Researcher: A tyrosine on a strand of the target, elongation factor P from Maritimibacter sp., offers its ring to a helical minibinder of 92 residues.

The target sequence is: MRTILIANERYRTTAGSLAAVFALLAPGAALADRIDGAWCAPDGTQRVTIDGPEITLGSGTVVTGQYTRHEFLYTAPEGASDAGTEIYMRQLGEQDVDVYRDTDPPERWHRCQAVVS

The starting binder is: MEERIEEVIREIAERIERNPRAADIFFELLERADPETLRRFSPMVDEIMSLPPEERREHAKLAAILVARRLRREGRIDELEELREELRRRLQ

The two are predicted to dock like this:
Amino acid sequence: MRTILIANERYRTTAGSLAAVFALLAPGAALADRIDGAWCAPDGTQRVTIDGPEITLGSGTVVTGQYTRHEFLYTAPEGASDAGTEIYMRQLGEQDVDVYRDTDPPERWHRCQAVVS
Amino acid sequence: MEERIEEVIREIAERIERNPRAADIFFELLERADPETLRRFSPMVDEIMSLPPEERREHAKLAAILVARRLRREGRIDELEELREELRRRLQ
Repeated sequence: MRTILIANERYRTTAGSLAAVFALLAPGAALADRIDGAWCAPDGTQRVTIDGPEITLGSGTVVTGQYTRHEFLYTAPEGASDAGTEIYMRQLGEQDVDVYRDTDPPERWHRCQAVVS
Repeated sequence: MEERIEEVIREIAERIERNPRAADIFFELLERADPETLRRFSPMVDEIMSLPPEERREHAKLAAILVARRLRREGRIDELEELREELRRRLQ
């Protein structure tokens, strides 16, 4: 029964299970059971940071969204190229989140690598 | 109109946030909808509906709210109000 893990934890796979290695986990390693922190797109071009109900986009814009322990929901703000898009994020495990834009298939994002030790 | 519907969505969101059963009921109702209804919400709904109920309760609360907002955006107000009434009825 590890339904929370069903979708995709097997590929975070495990790498995520080595806590010592997981100084790679953001300082919120306890964030493994919560969505707060920095998430990066797989192509490296996008970054968001969730802090409670606030999400900071790559542009620096801060948006207030809806927030639970494992989910975030916001609307892309005015001025963004995707303004008005409903963006839903659902955490799959310690290191990965699915990001849904409107009705598109999800894109798998991962916690950003710590760039500063 | 819009303000009334926004209040409906707010009530749905509050119930889902406070009561795990509300999310279950919402997804149960969505599951009974025919495939045409589900297609409007695409792979997210399929993924969520494939989860065991306890996982939906813990990890897909905002998905329910998003679907409710999509119903509003698509003008499916009767369905949205029916959802709220069913939630009220079942959470009694």

How do they meet?

Modeller: The binder's third and fourth helices lie against the target's strands and loops around that tyrosine, Tyr88. Every structure and outcome here comes from prediction, so these are plausible estimates, not measurements.

Researcher: Take the binder substitutions Glu47Met and Lys61Ser. Glu47 grazes target Arg90 and Tyr100, and Lys61 grazes target Glu71.

Modeller: The variant ranks far lower than the start, with no reliable placement on the target. Both substitutions remove a charge near an opposite one, which may matter despite the light contact.

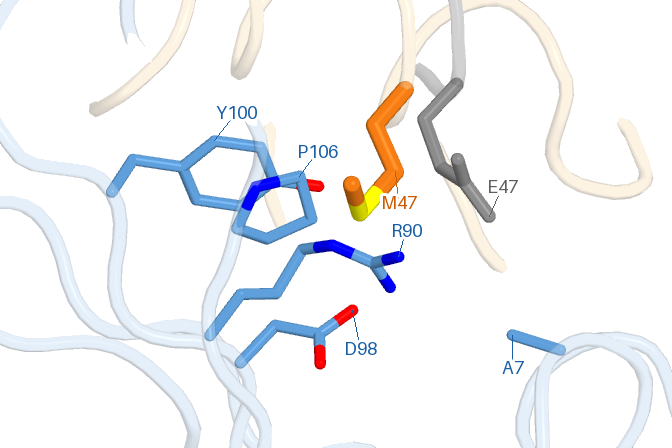
Glu47Met overlaid on the starting pose near target Arg90, Asp98 and Tyr100, with the old side chain gray, the new one orange and target residues blue. Throughout, dashed lines are the polar contacts of just the one model drawn; the text follows the consensus of the predictions, so the two can differ.

Researcher: What about Glu54Phe with His59Asn, both in helix 4? Glu54 has no steady contact, while His59 rests against target His70.

Modeller: That is a large predicted loss, and no convincing complex forms. Asparagine may be a poor stand-in for the histidine ring, though the phenylalanine could also contribute.

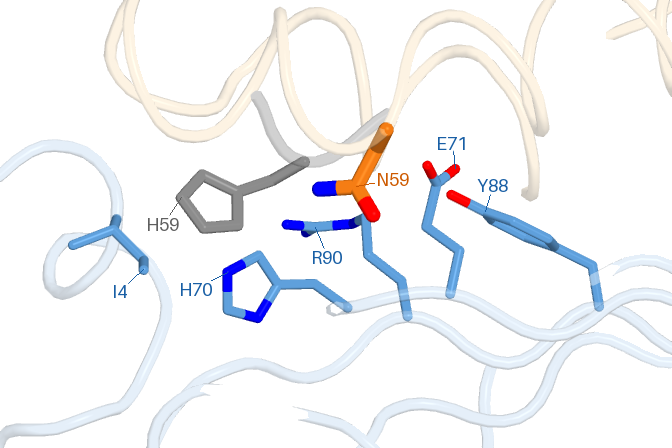
His59Asn overlaid on the starting pose near target His70, Glu71 and Tyr88.

Researcher: And Leu62Glu with Leu66Val? Leu62 nestles among target Gln66, Thr68, Glu71, Phe72 and Tyr88, with a backbone hydrogen bond to Glu71. Leu66 lies on target Leu73, Glu86 and Tyr88.

Modeller: The modelled interface deteriorates severely, leaving no dependable pose. Glutamate would bring negative charge into a packed site beside target Glu71, and valine has less reach than leucine. Either could be responsible.

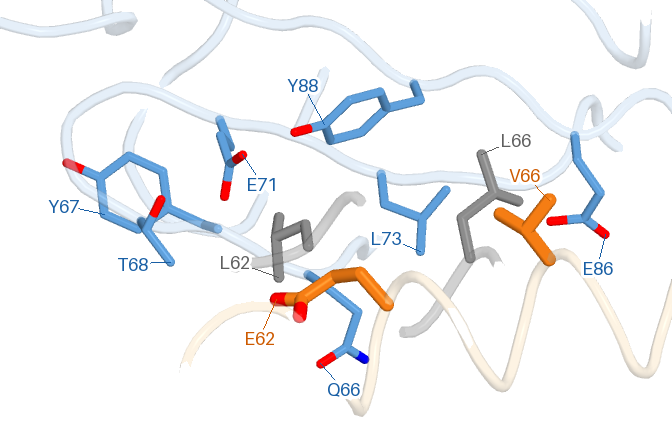
Leu62Glu and Leu66Val with target Glu71, Leu73, Glu86 and Tyr88.

Researcher: In helix 3, Arg40 brushes target Thr103 and Ile48 brushes target Arg90. What do Arg40Lys and Ile48Leu do?

Modeller: The variant ranks higher and becomes the incumbent, carrying both forward. Lys40 now packs against Thr103, and Leu48 against Arg90. Leucine branches farther from the backbone and suits helices, so it may meet arginine's hydrocarbon stem more easily, but the credit cannot be divided.

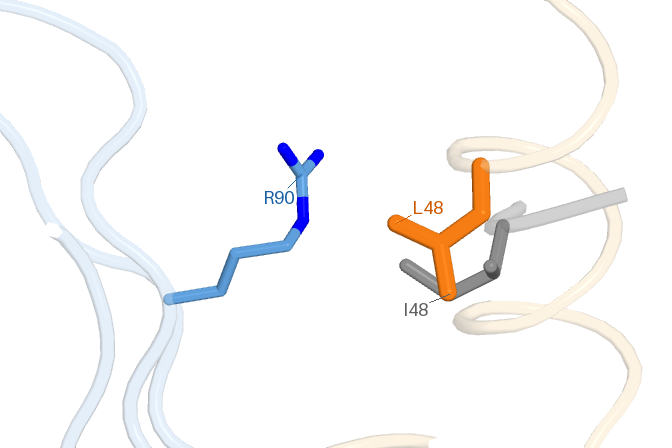
Ile48Leu beside target Arg90.

Researcher: Next come Glu17Arg and Arg70Asn. Glu17, in helix 1, has no steady contact, and binder Arg70 forms a salt bridge with target Asp102.

Modeller: They are predicted to impair binding greatly. Arg17 finds no partner, and Asn70 only skims target Thr103. Binder His59 trades its contacts with target His70 and Tyr88 for Glu71 and Arg90, among other shifts. The lost bridge or this rearrangement might explain it.

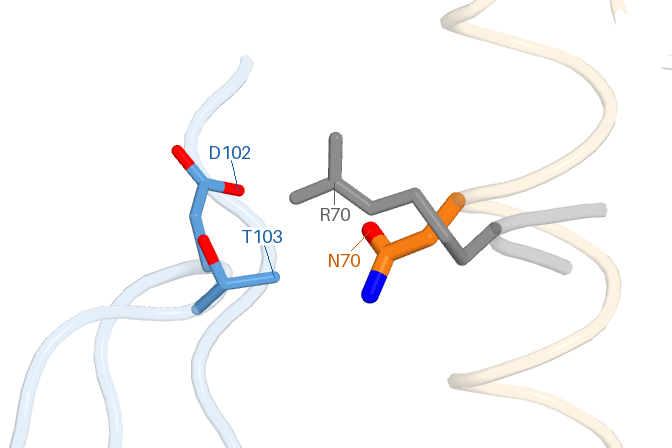
Arg70Asn with target Asp102 and Thr103.

Researcher: How about Leu62Arg with Arg69Ser? Leu62 now also touches target Tyr67 and Leu73. Arg69 hydrogen-bonds to target Gln66 and pairs with target Glu86.

Modeller: This ranks far below the incumbent and has no credible pose. Arginine is probably too long and polar for the leucine's niche, while serine cannot span the distance to Arg69's partners.

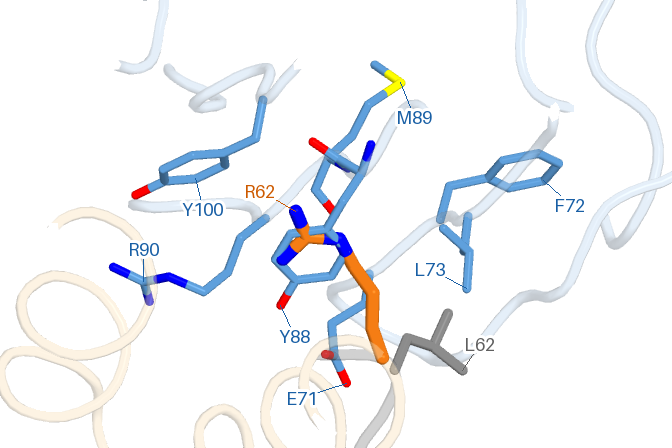
Leu62Arg overlaid on the incumbent's pose near target Phe72, Leu73 and Tyr88.

Researcher: What of Pro52Phe and Glu58Ser? Pro52, in a loop, has no steady contact, and Glu58 lightly touches target His70 and Glu71.

Modeller: The predicted loss is large, with the binder's placement uncertain. The contacts do not explain it. Replacing a rigid proline might disturb the loop between the contacting helices.

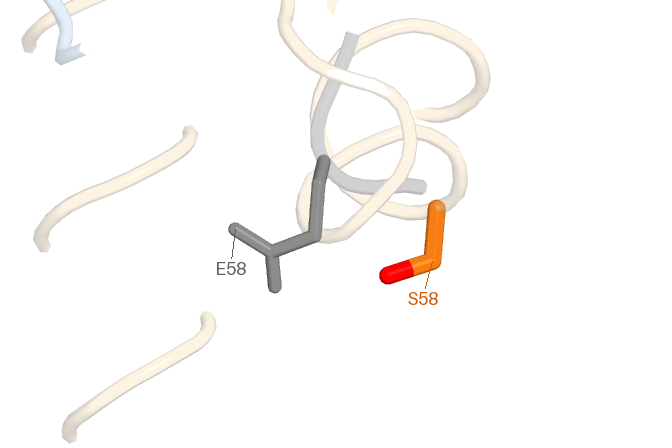
Glu58Ser overlaid on the incumbent's pose, with no target residue close enough to draw.

Researcher: Consider His59Ala with Leu66Phe. His59 leans on target His70 and makes a backbone hydrogen bond with Tyr88. Leu66 covers target Leu73, Glu86 and Tyr88.

Modeller: The modelled interface deteriorates sharply. Phe66 keeps those neighbours and adds target Tyr100, and binder Arg70 meets target Thr103, but Ala59 only grazes target Glu71, Tyr88 and Arg90. Extra contact apparently cannot offset the missing histidine, or the larger ring itself fits poorly.

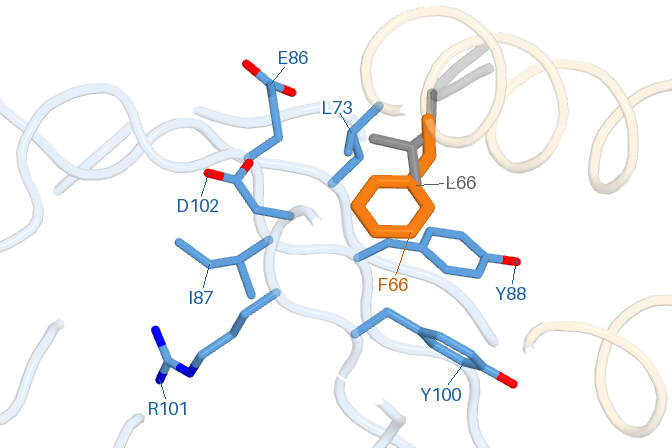
Leu66Phe with target Leu73, Glu86, Tyr88 and Tyr100.

Researcher: And Glu54Asp with Arg73Glu? Glu54 has no lasting partner, whereas Arg73 forms a salt bridge with target Asp102.

Modeller: The variant ranks lower. Asp54 stays unengaged, and Glu73 sits near the like charge of target Glu86. Binder Pro43 gains packing on the target loop around Pro105, while Phe41 and His59 lose contacts. Swapping attraction for repulsion is the likeliest cause.

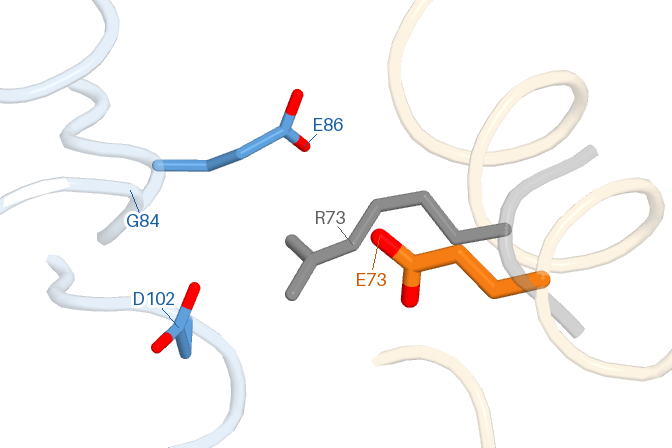
Arg73Glu with target Gly84, Glu86 and Asp102.

Researcher: Met44 lies across target Tyr88 and Tyr100, and Glu55 has no steady contact. How do Met44Asn and Glu55Arg fare?

Modeller: They are predicted to impair binding severely, and no clear docking emerges. Flexible, nonpolar methionine can mould itself to aromatic rings, which the shorter, polar asparagine presumably cannot.

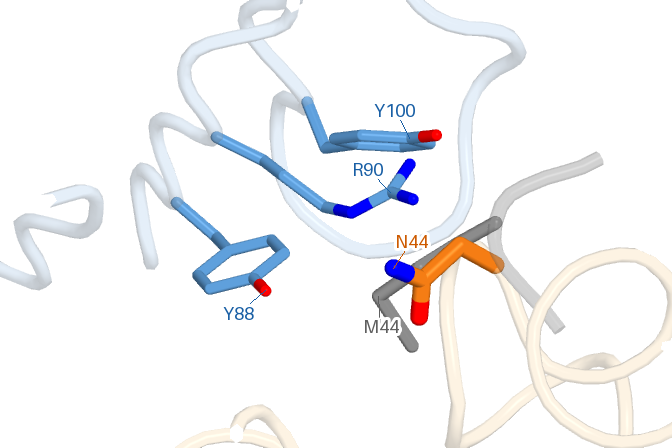
Met44Asn with target Tyr88, Arg90 and Tyr100.

Researcher: What about Ile9Phe with Arg70His? Ile9, in helix 1, makes no steady target contact, and binder Arg70 pairs with target Asp102.

Modeller: The modelled interface improves, and this variant becomes the incumbent with both substitutions. Neither new residue holds a target contact, but binder Glu17 gains a hydrogen bond to target Gln66, and Arg69 packs on target Leu73. The effect seems indirect, perhaps through helix packing. The Arg70 bridge is evidently dispensable here, so its removal alone is a weak explanation for the Arg70Asn variant.

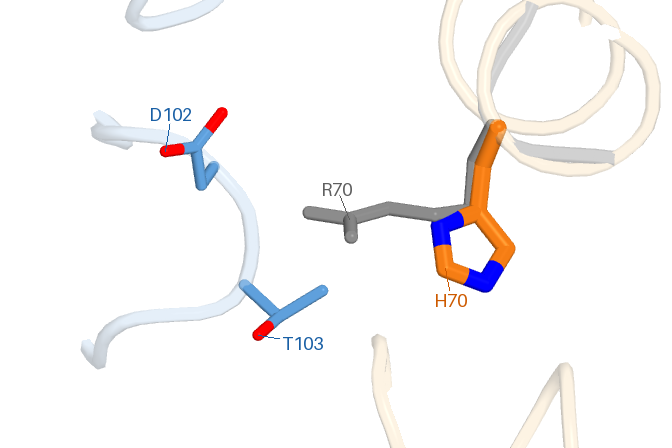
Binder Arg70His with target Asp102 and Thr103.

Researcher: Then Met44Thr and Leu51Lys. Met44 still spans target Tyr88 and Tyr100, and Leu51, in a loop, brushes target Arg90.

Modeller: The variant ranks much lower, without a trustworthy pose. Threonine probably falls short of the rings, and lysine would put positive charge near Arg90.

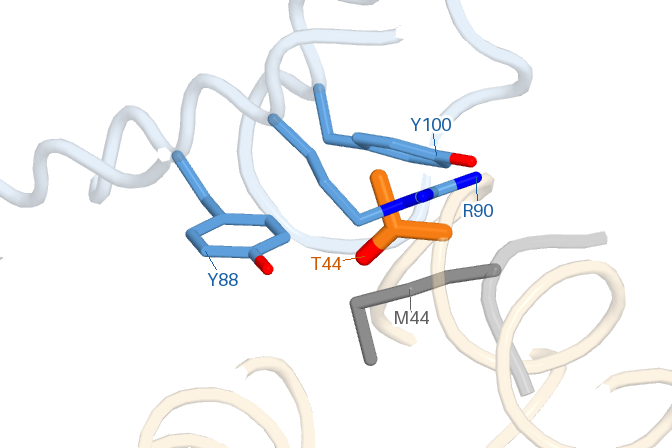
Met44Thr overlaid on the incumbent's pose near target Tyr88, Arg90 and Tyr100.

Researcher: How does Ala60Tyr do with Leu66Val? Ala60 just reaches target Glu71, and Leu66 sits on target Leu73, Glu86 and Tyr88.

Modeller: It is a heavy predicted loss, with no settled arrangement. Valine may underfill the site, consistent with the earlier Leu66Val variant, but tyrosine could also crowd a space sized for alanine.

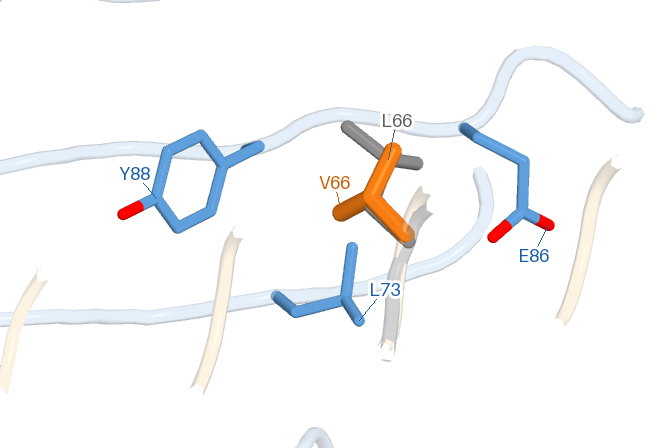
Leu66Val overlaid on the incumbent's pose near target Leu73, Glu86 and Tyr88.

Researcher: Met44Ile and Leu62Trp both stay hydrophobic. Met44 touches target Tyr88 and Tyr100, and Leu62 fills the niche by target Phe72 and Tyr88.

Modeller: The modelled interface deteriorates drastically, and the pose is unresolved. Shape seems to matter as well as hydrophobicity: isoleucine lacks methionine's reach, and tryptophan is much bulkier than leucine.

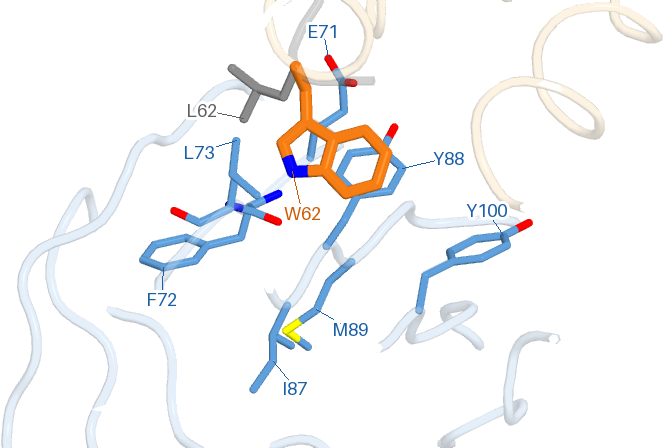
Leu62Trp overlaid on the incumbent's pose near target Phe72, Leu73 and Tyr88.

Researcher: And Leu51Trp with Arg69Asn? Leu51 grazes target Arg90. Arg69 hydrogen-bonds to target Gln66, lies along Leu73 and bridges to Glu86.

Modeller: That ranks far lower, with no firm placement. Asparagine can hydrogen-bond but lacks arginine's length and charge, a likely handicap. The bulky tryptophan may add strain in the loop.

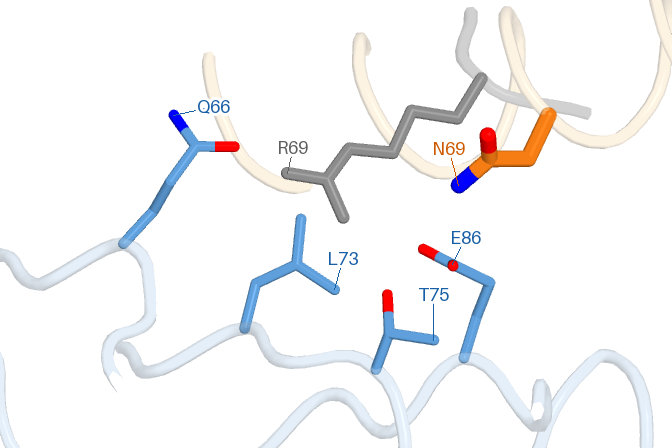
Arg69Asn overlaid on the incumbent's pose near target Gln66, Leu73 and Glu86.

Researcher: What about Glu17Asp with Arg69Met? Both original residues hydrogen-bond to target Gln66, and Arg69 also engages target Leu73 and Glu86.

Modeller: The pair is predicted to impair binding greatly, and the complex is ill defined. Methionine could preserve the packing but not the salt bridge, and the shorter aspartate may miss Gln66.

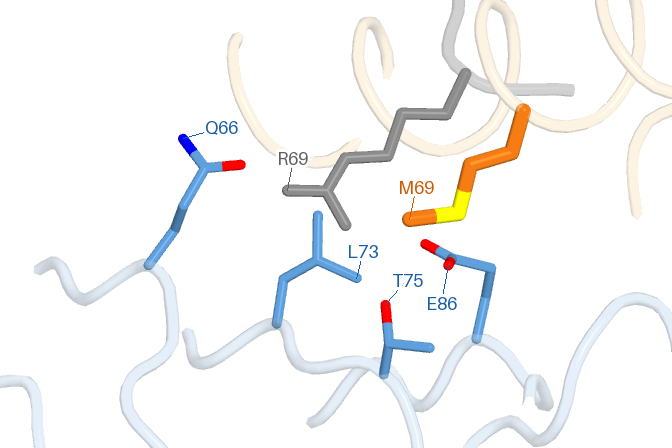
Arg69Met overlaid on the incumbent's pose near target Gln66, Leu73 and Glu86.

Researcher: Take Glu47Phe with Leu62Val. Glu47 now forms a salt bridge with target Arg90, though close to the like-charged Asp98. Leu62 occupies its niche beside target Tyr88.

Modeller: The predicted loss is large, and the binder adopts a different pose. Phe47 lands on target Pro105 and Pro106, and Val62 on Arg90 and Tyr100. Losing the bridge and shrinking the leucine may together release the original arrangement.

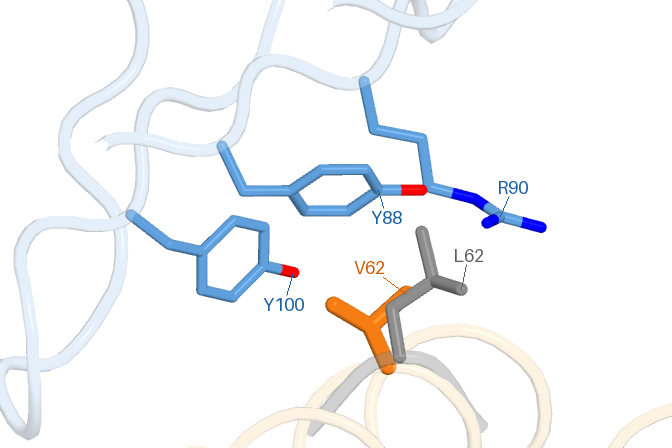
Leu62Val with target Tyr88, Arg90 and Tyr100, the incumbent overlaid on the variant's pose.

Researcher: And Lys61Arg with Leu62Val? Both original residues make backbone hydrogen bonds with target Glu71, and Leu62 also packs against the surrounding strands.

Modeller: The variant ranks far lower and lacks a convincing pose. Since Lys61Arg preserves the charge, suspicion falls on valine leaving the niche underfilled, although it is never tested alone.

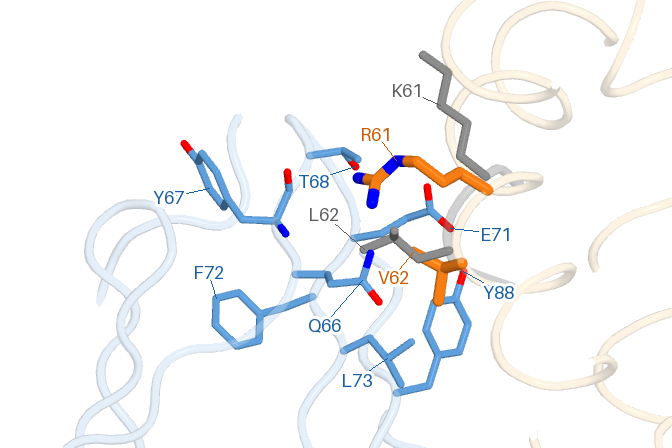
Leu62Val and Lys61Arg overlaid on the incumbent's pose near target Glu71, Phe72 and Tyr88.

Researcher: Which design is best overall?

Modeller: The one carrying Ile9Phe, Arg40Lys, Ile48Leu and Arg70His. It ranks far higher than the start, and its predicted interface is confident.

Its sequence is: MEERIEEVFREIAERIERNPRAADIFFELLERADPETLRKFSPMVDELMSLPPEERREHAKLAAILVARHLRREGRIDELEELREELRRRLQ

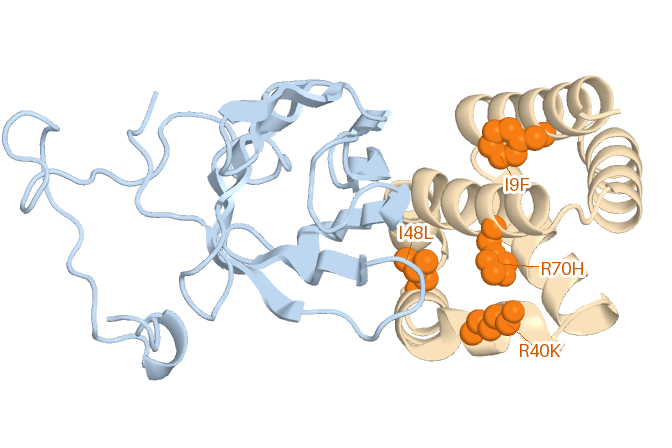
The whole final complex, with the target pale blue, the binder pale orange and side chains that differ from the start as orange spheres.

Researcher: What does this target want from a binder?

Modeller: The predictions favor closely fitted nonpolar side chains around target Tyr88: leucines at binder positions 62 and 66, and a flexible methionine at 44 that also reaches target Tyr100. Beside these, they favor histidine at 59 against target His70, with backbone hydrogen bonds from binder positions 61 to 63 to target Glu71.

At the rim, they favor long, positive side chains: binder Arg69 for target Gln66 and Glu86, and Arg73 for Glu86 and Asp102. Binder Glu47 and Leu48 complement the charge and stem of target Arg90, while Glu17 meets target Gln66.

Because substitutions come in pairs, each preference is an inference. Still, the predictions argue against shortening, enlarging or charging the central nonpolar residues, removing the charge at binder position 69, or placing an acid near target Glu86.